# Binding a baseplate protein, swap by swap

The target is a baseplate protein from a viral metagenome.

Target sequence: MMTRIYVGDVGTRIEVDTGADLTEAENALLKVKVFRQEDKWTTFTAYMDWLAIVQEPPEDGVIGHVVIAGELTEPGEYSINACVNFEDGSFYTGETAKLTVSRLFE

Starting minibinder: MSEREAQKYYFALQILRVIIRQFIAGGEELSEETKKLFRKYIKKYPELREELRKEFGDAAEELIKEVFEEEQ

Folding the sequences together gives this model.
Amino acid sequence: MMTRIYVGDVGTRIEVDTGADLTEAENALLKVKVFRQEDKWTTFTAYMDWLAIVQEPPEDGVIGHVVIAGELTEPGEYSINACVNFEDGSFYTGETAKLTVSRLFE
Amino acid sequence: MSEREAQKYYFALQILRVIIRQFIAGGEELSEETKKLFRKYIKKYPELREELRKEFGDAAEELIKEVFEEEQ
């Protein structure tokens, strides 16, 4: 059922359900870690931030992101956490979401 | 600056960095939501304009000019 995501894709829409009411959110980011095992002794790890756009209505807790060029350049397992600052100074980290980015023909 | 305010400031800076990198990459036009975020944080933290100019050069100034000149 899940749509496959490939290296170099642009415009893919990703939604992250934070489980929190985001009405009072001041700002947010999606923190992303890319991981893959290159071979028995070698791994690849990288970190990046993705824009987090709170979806309407904000009380539903959904953050959207539309993938831009340069964000899906590496194959591997992408682990994503929404990190949200609220107006009252509280800080919330959503559960880790996972997605796989594949090379063509794999 | 309190720890809470420092964290919000750091996130704003990271958001601005992501947007400028998207602008430099040039593949797609920045969405209106993205431009709104950029304007919001440059207005809220005007000192970040110089930090971004140091990091990204003229691209930062070009984006700032573009998003504020498009504001109606």
């Amino acid at each position: 059922m899940m749509t496959r995501i490939y290296v170099g894709d642009v415009g893919t829409r990703i939604e992250v359900d934070t489980g929190a009411d985001l009405t009072e959110a001041e700002n947010a980011l999606l923190k992303v870690k890319v991981f893959r095992q290159e071979d028995k002794w070698t791994t690849f790890t990288a970190y990046m931030d993705w824009l987090a756009i709170v979806q309407e209505p904000p009380e539903d807790g959904v953050i959207g992101h539309v993938v831009i060029a340069g964000e899906l350049t590496e194959p591997g397992e992408y682990s994503i956490n929404a990190c949200v600052n609220f107006e009252d100074g509280s800080f919330y980290t959503g559960e880790t979401a996972k997605l796989t980015v594949s090379r063509l023909f794999e | 600056m309190s720890e809470r305010e420092a964290q919000k400031y750091y996130f704003a800076l990271q958001i601005l960095r992501v947007i400028i990198r998207q602008f430099i990459a040039g593949g797609e036009e920045l969405s209106e939501e993205t431009k709104k975020l950029f304007r919001k944080y440059i207005k809220k933290y005007p000192e970040l304009r110089e930090e971004l100019r140091k990091e990204f050069g003229d691209a930062a100034e070009e984006l700032i000019k573009e998003v504020f000149e498009e504001e109606q």

All structures and binding outcomes here are computed rather than measured.

## The helices facing target Asn27 and Leu29

Any binding penalty from Q7L+F11G+K44R? Binder Gln7 contacts target Asn85 and Phe91, binder Phe11 covers target Asn27, Ala28, Leu29, Cys83 and Phe91, and binder Lys44 forms a salt bridge with target Glu26.

Prediction: Yes, a penalty, so the starting design stays. Arg44 keeps the bridge, but Leu7 and Gly11 make almost no contact. Losing the aromatic ring is the likeliest cost, though the swaps are not separated.

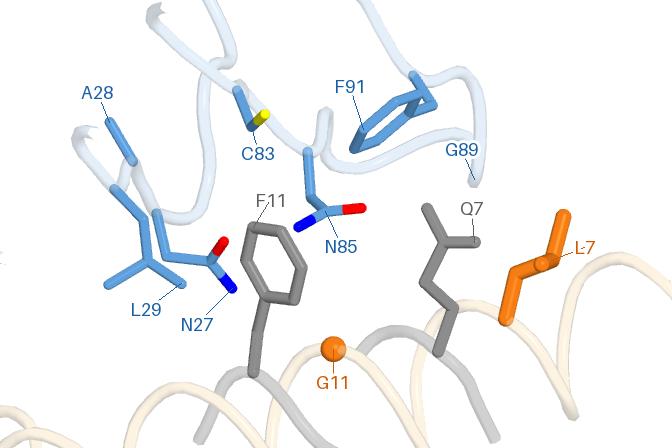
F11G and Q7L near target Leu29, Cys83 and Phe91, with old side chains gray, new ones orange and target residues blue. Dashes in these pictures mark polar contacts in a single prediction; a bond that most other predictions lack is treated as absent in the text.

Could you tell me whether K8E+Q22E+Y41N loses or gains affinity? Binder Lys8 pairs with target Glu26 and hydrogen-bonds to the backbone of target Phe86 and Glu87. Binder Gln22 touches target Ile68, and binder Tyr41 meets target Glu26 and Asn27.

Prediction: It gains affinity, and all three swaps carry forward. Glu8 rests against target Phe91, Glu22 adds target Leu51, and Asn41 hydrogen-bonds to target Asn27. Together these may outweigh the lost lysine bonds.

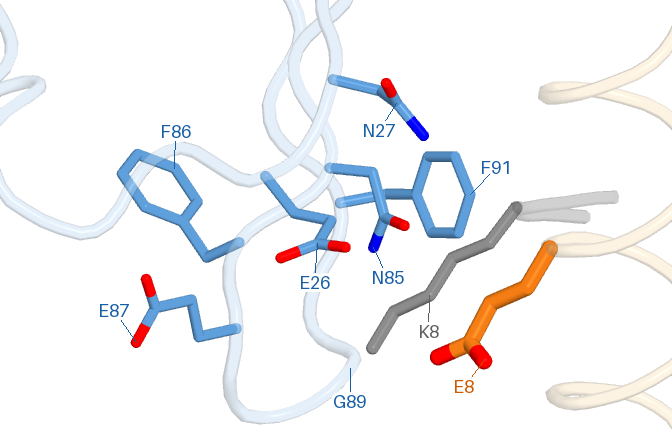
K8E near target Glu26, Asn85 and Phe91.

Does I15Y+V18W+K40Y raise, lower or preserve binding? Binder Ile15 lies against target Asn27, Ala28 and Leu29, and binder Val18 against target Leu29, Asp49 and Leu51. Binder Lys40 hydrogen-bonds to the target's Glu26 backbone.

Prediction: It lowers binding sharply and is dropped. The mutant cannot be placed reliably on the target. Two bulky rings probably crowd a face where smaller side chains fit.

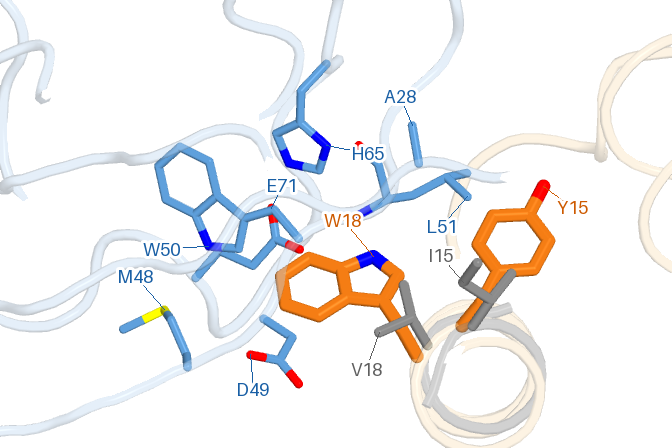
V18W and I15Y, overlaid on the earlier design's pose, near target Ala28, Asp49 and Leu51.

## The binder's loop and the edges of the interface

Is there a binding penalty from E28G? Binder Glu28 sits in the loop after helix 1 and has no lasting contact with the target.

Prediction: None; it's a bonus, and the swap is kept. Gly28 also stays clear of the target, so contacts do not explain the gain. Glycine's flexibility may ease the turn between helices.

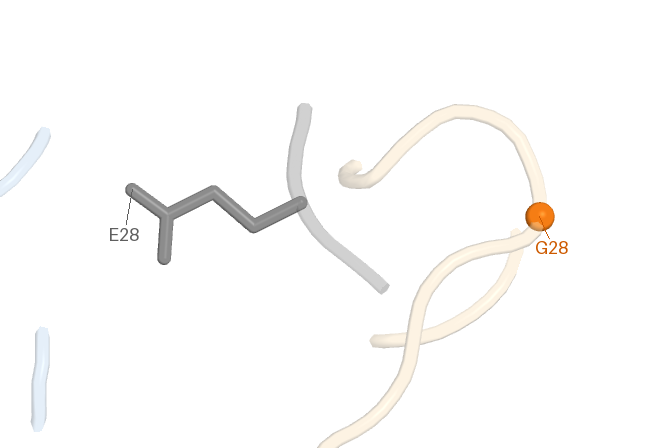
E28G, with the old binder overlaid on the new pose and no target residue close enough to draw.

Does R4N+K40N+N41L lose or gain affinity against the best design so far? Binder Arg4 and Lys40 hydrogen-bond to the target backbone at Gly89 and Glu26, respectively, and binder Asn41 to target Asn27.

Prediction: It loses affinity and is set aside. All three hydrogen bonds vanish, and binder Gln7 and Glu8 leave target Phe91. The combined losses probably loosen this side of the interface.

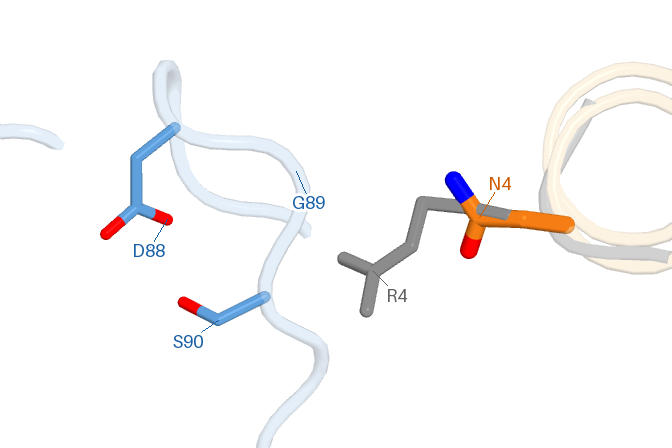
R4N near target Asp88, Gly89 and Ser90.

## The helix faces along the target's strands

Is binding raised, lowered or preserved by Q14A+V18A+E22A? Binder Gln14 contacts target Leu29 and Asp49, binder Val18 touches those plus target Trp50 and Leu51, and binder Glu22 lies against target Leu51 and Ile68.

Prediction: It is roughly preserved, and the mutant is not adopted. Ala18 still meets target Leu51, while the other alanines only graze the surface. This stretch seems to tolerate smaller side chains.

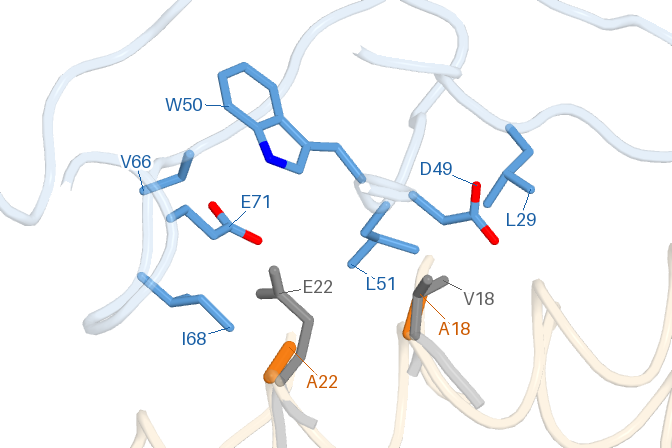
V18A and E22A near target Leu29, Leu51 and Ile68.

Any cost to binding from F11Y+E33L+K44L? Binder Phe11 fills the target patch of Asn27, Ala28, Leu29, Cys83, Asn85 and Phe91. Binder Glu33 brushes target Ile53 and Val54, and binder Lys44 pairs with target Glu26.

Prediction: Yes, a large one, and the mutant is discarded. Leu33 meets target Ile53, but Tyr11 loses target Asn27, Ala28 and Asn85, and Leu44 cannot form the salt bridge. A poorly accommodated hydroxyl and the missing charge may both contribute.

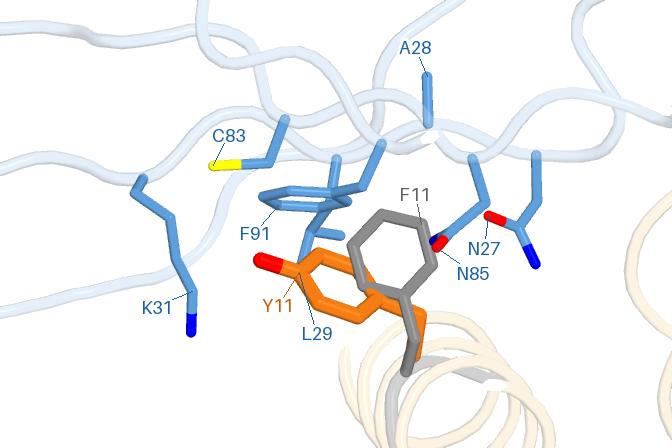
F11Y near target Asn27, Leu29, Cys83 and Phe91.

Would you say K40R loses or gains affinity? Binder Lys40, on helix 2, donates a hydrogen bond to the target's Glu26 backbone.

Prediction: Neither gain nor loss, so lysine stays. Arg40 keeps that bond and adds one to target Asn27. The extra bond may be worth little because water competes for the same groups.

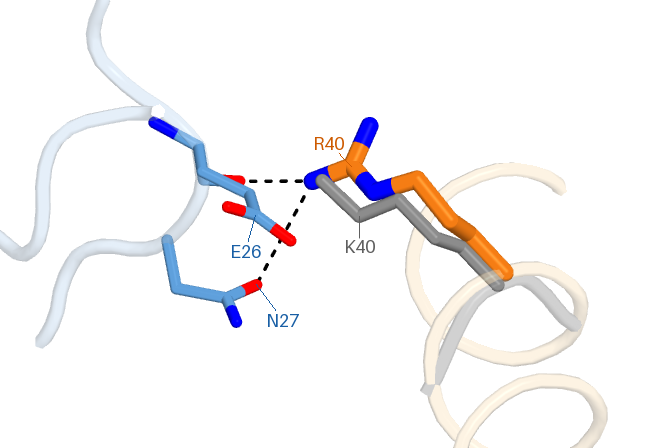
K40R beside target Glu26 and Asn27.

Does R4I+Q7F+Q14E strengthen, weaken or preserve binding? Binder Arg4 bonds to the target's Gly89 backbone, binder Gln7 touches target Phe91, and binder Gln14 rests on target Leu29 while hydrogen-bonding to target Asp49.

Prediction: It weakens binding and is dropped. Phe7 keeps the Phe91 contact, but Ile4 loses the backbone bond. Glu14 gains a salt bridge to target Lys31 yet sits close to the negative Asp49. Repulsion and the lost bonds may outweigh that bridge.

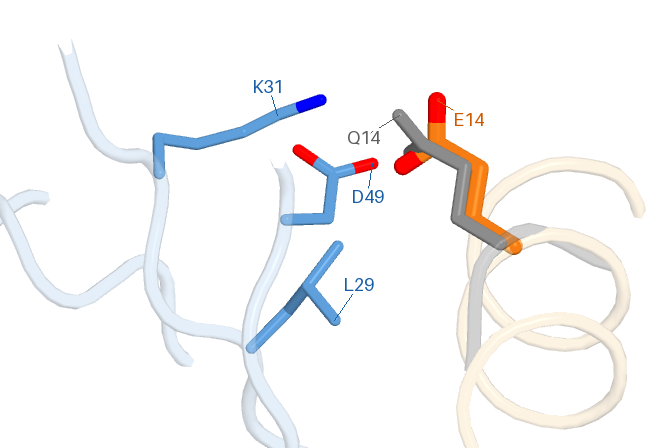
Q14E near target Leu29, Lys31 and Asp49.

Any binding penalty from R4L+Q14E+N41T? Binder Arg4, Gln14 and Asn41 hydrogen-bond to target Gly89, Asp49 and Asn27, respectively.

Prediction: Yes, a heavy one, and nothing is kept. Leu4 and Thr41 disengage, binder Gln7 and Glu8 leave target Phe91, and Glu14 faces target Asp49 without a compensating bridge. Repulsion again seems to compound the loss of hydrogen bonds.

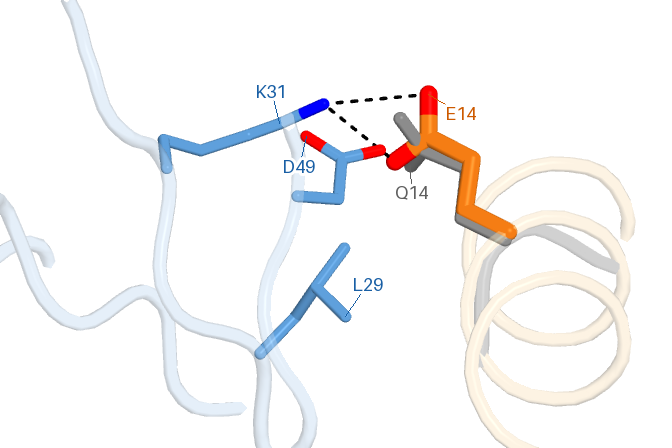
Q14E in this mutant, with target Leu29, Lys31 and Asp49.

## The two ends of helix 1

Could you say whether G26Y loses or gains affinity? Binder Gly26, at the far end of helix 1, makes no persistent target contact.

Prediction: Neither, and glycine remains. Tyr26 reaches target Ile68, but a hydrophobic contact this far out apparently adds little.

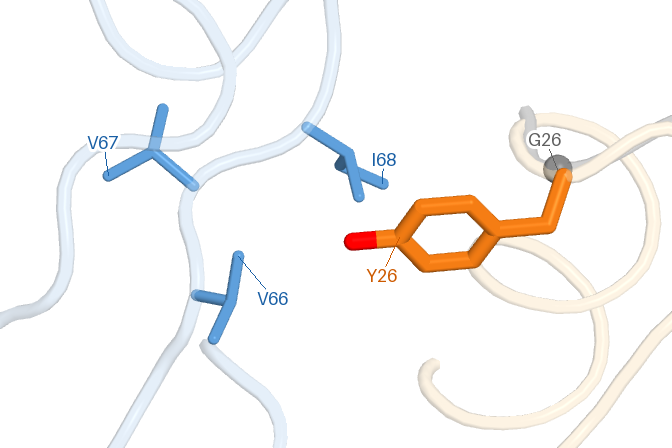
G26Y near target Val66, Val67 and Ile68.

Does E8K raise, lower or preserve binding? Binder Glu8 lies against target Phe91, and this swap restores the starting residue.

Prediction: It lowers binding, so Glu8 stays. Lys8 touches Phe91 and regains its salt bridge with target Glu26, while binder Ala25 loses target Ile68. The helix may sit differently, but the contacts give no clear cause. A new salt bridge does not guarantee an improvement.

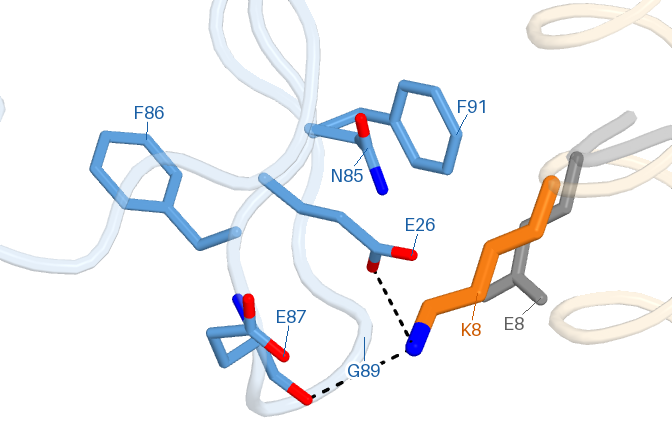
E8K near target Glu26, Glu87 and Phe91.

Is there any penalty from Q7N? Binder Gln7 leans on the ring of target Phe91.

Prediction: Yes, a binding penalty, and glutamine is retained. Asn7, one carbon shorter, has no stable target contact. Lost reach may not be the whole reason, since asparagine also suits a helix less well.

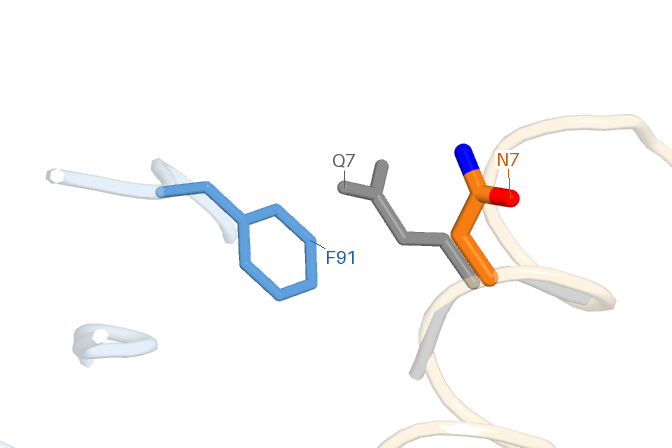
Q7N beside target Phe91.

## The middle of helix 1 and the flanking helix 2

Would I15V+K40R+E51I lose or gain affinity against the best design so far? Binder Ile15 touches target Asn27, Ala28 and Leu29, binder Lys40 bonds to the target's Glu26 backbone, and binder Glu51, on helix 3, has no regular partner on the target.

Prediction: It gains affinity, and all three swaps carry forward. Val15 touches only target Asn27, Arg40 keeps the bond and also presses against Glu26, and Ile51 stays off the interface. Binder Gln14 adds packing against target Asp49. K40R alone makes little difference, so the gain probably involves the other swaps.

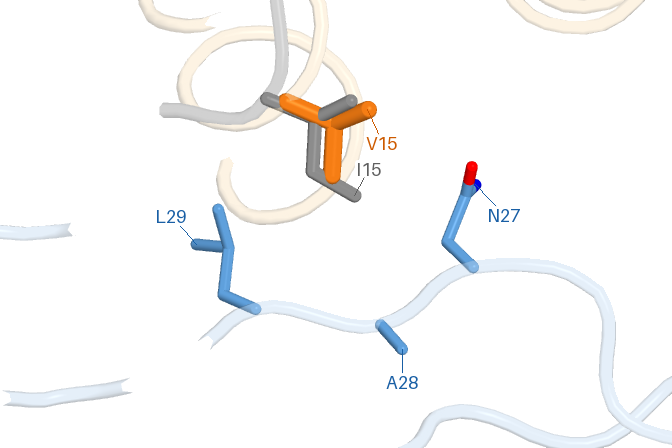
I15V near target Asn27, Ala28 and Leu29.

Is binding raised, lowered or preserved by Q7R+E8M+E33Q? Binder Gln7 and Glu8 both touch target Phe91, and binder Glu33 rests on target Ile53.

Prediction: It is about preserved, and the swaps are not kept. Arg7 and Met8 leave Phe91, but Met8 meets target Glu87 and Gly89, Gln33 bonds to the target's Val54 backbone, and binder Lys44 gains a bridge to target Glu87. Gains and losses may cancel.

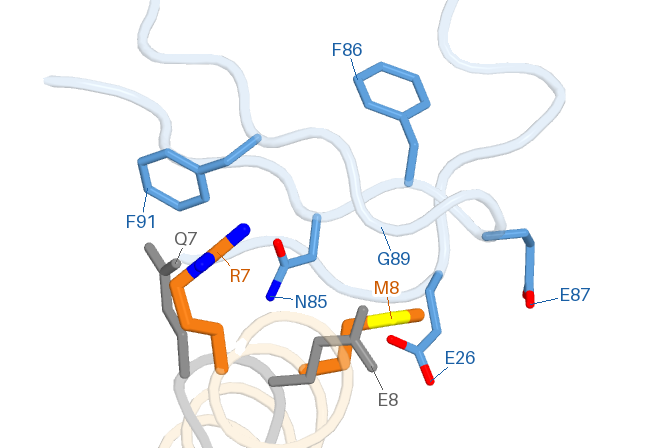
E8M and Q7R near target Glu87, Gly89 and Phe91.

Any binding penalty from Q7K+E33Q+R40I? Binder Gln7 touches target Phe91, binder Glu33 touches target Ile53, and binder Arg40 bonds to the target's Glu26 backbone.

Prediction: None, and no bonus either, so the design is unchanged. Lys7 keeps Phe91, Gln33 bonds to the target's Val54 backbone, and Ile40 loses contact. The bond from position 40 seems either dispensable or offset by the new one.

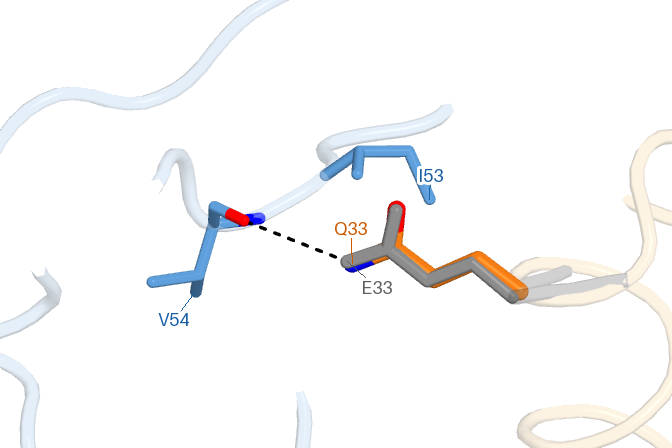
E33Q beside target Ile53 and Val54.

## Helix 1 from target Ile68 back to Phe91

Can you tell me whether E22M loses or gains affinity? Binder Glu22 lies against target Leu51 and Ile68, close to the like charge of target Glu71.

Prediction: It loses a great deal of affinity, so Glu22 stays. Met22 keeps both hydrophobic partners and removes the like charge, leaving the loss unexplained locally. Binder Glu8, Gln14 and Ala25 lose packing against target Phe91, Asp49 and Ile68, respectively, which suggests the helix shifts.

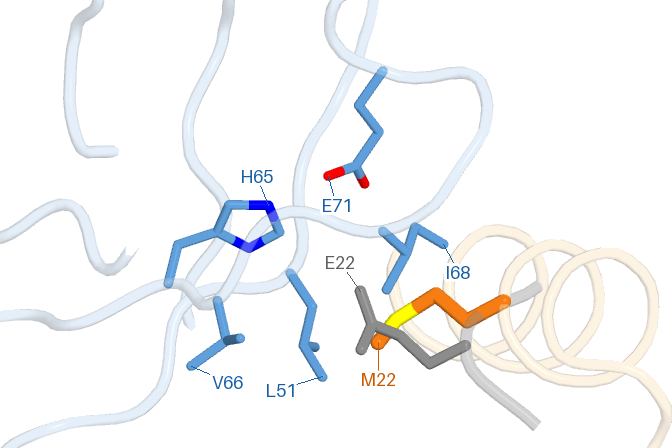
E22M near target Leu51, Ile68 and Glu71.

Does Q7R+V18P+R40K raise, lower or preserve binding? Binder Gln7 touches target Phe91, binder Val18 touches target Leu29, Asp49 and Leu51, and binder Arg40 bonds to the target's Glu26 backbone.

Prediction: It roughly preserves binding and is not adopted. Arg7 keeps Phe91, Lys40 keeps the bond, and Pro18 trades target Leu29 for Trp50. Binder Gln14 moves its hydrogen bond from target Asp49 to Lys31. Proline usually strains a helix, but these replacement contacts may suffice in the model.

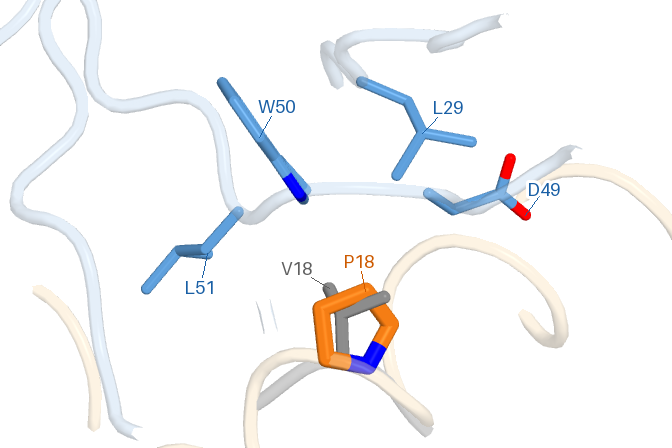
V18P near target Leu29, Asp49, Trp50 and Leu51.

Any cost to binding from Q7A+Y10A+K44R? Binder Gln7 touches target Phe91, binder Tyr10 has no consistent target contact, and binder Lys44 pairs with target Glu26.

Prediction: No cost and no benefit, so the swaps are left out. Ala7 still reaches Phe91, Ala10 remains uninvolved, and Arg44 holds the salt bridge. Large side chains seem unnecessary at binder positions 7 and 10.

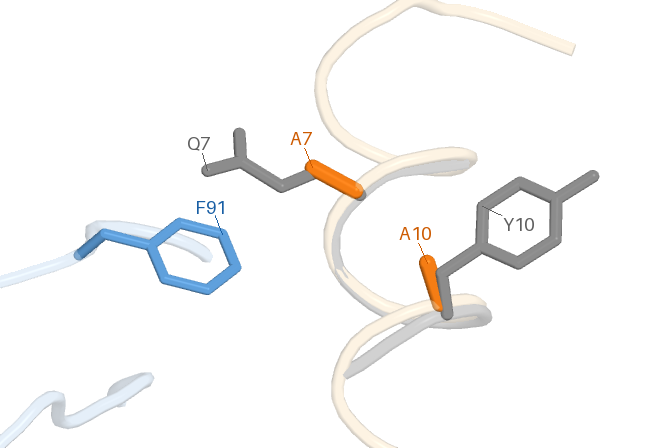
Q7A and Y10A with target Phe91.

## The whole interface

The best design overall carries K8E+I15V+Q22E+E28G+K40R+Y41N+E51I. It is predicted to bind far better than the starting design, and its interface is modelled with confidence.

Final sequence: MSEREAQEYYFALQVLRVIIREFIAGGGELSEETKKLFRRNIKKYPELREILRKEFGDAAEELIKEVFEEEQ

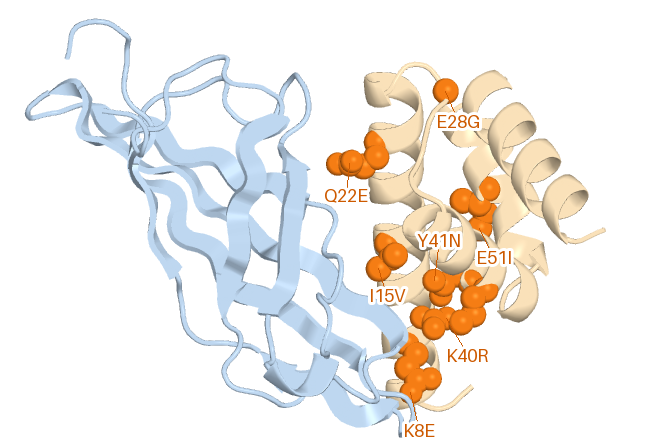
The final complex, with the target pale blue, the binder pale orange and side chains that differ from the start as orange spheres.

What does this target want from a binder?

The predictions favor phenylalanine at binder position 11, spread over the target patch around Leu29, Cys83 and Phe91, although its replacements are only tested alongside other swaps. Compact side chains suit binder positions 15 and 18. Around this core they favor polar partners: binder Arg4 for the target backbone near Asp88 and Gly89, neutral Gln14 for target Asp49, Asn41 for target Asn27, and a positive residue at 44 for target Glu26. These preferences also rest on combined swaps.

Single swaps in the binder support glutamate over lysine at 8, glutamate over methionine at 22, and glycine over glutamate at 28, though contacts explain these poorly. Binder positions 7 and 40 accept several side chains. The predictions argue against asparagine at 7, glycine or tyrosine at 11, a negative charge at 14, bulky rings at 15 and 18 together, and removing several edge hydrogen bonds at once.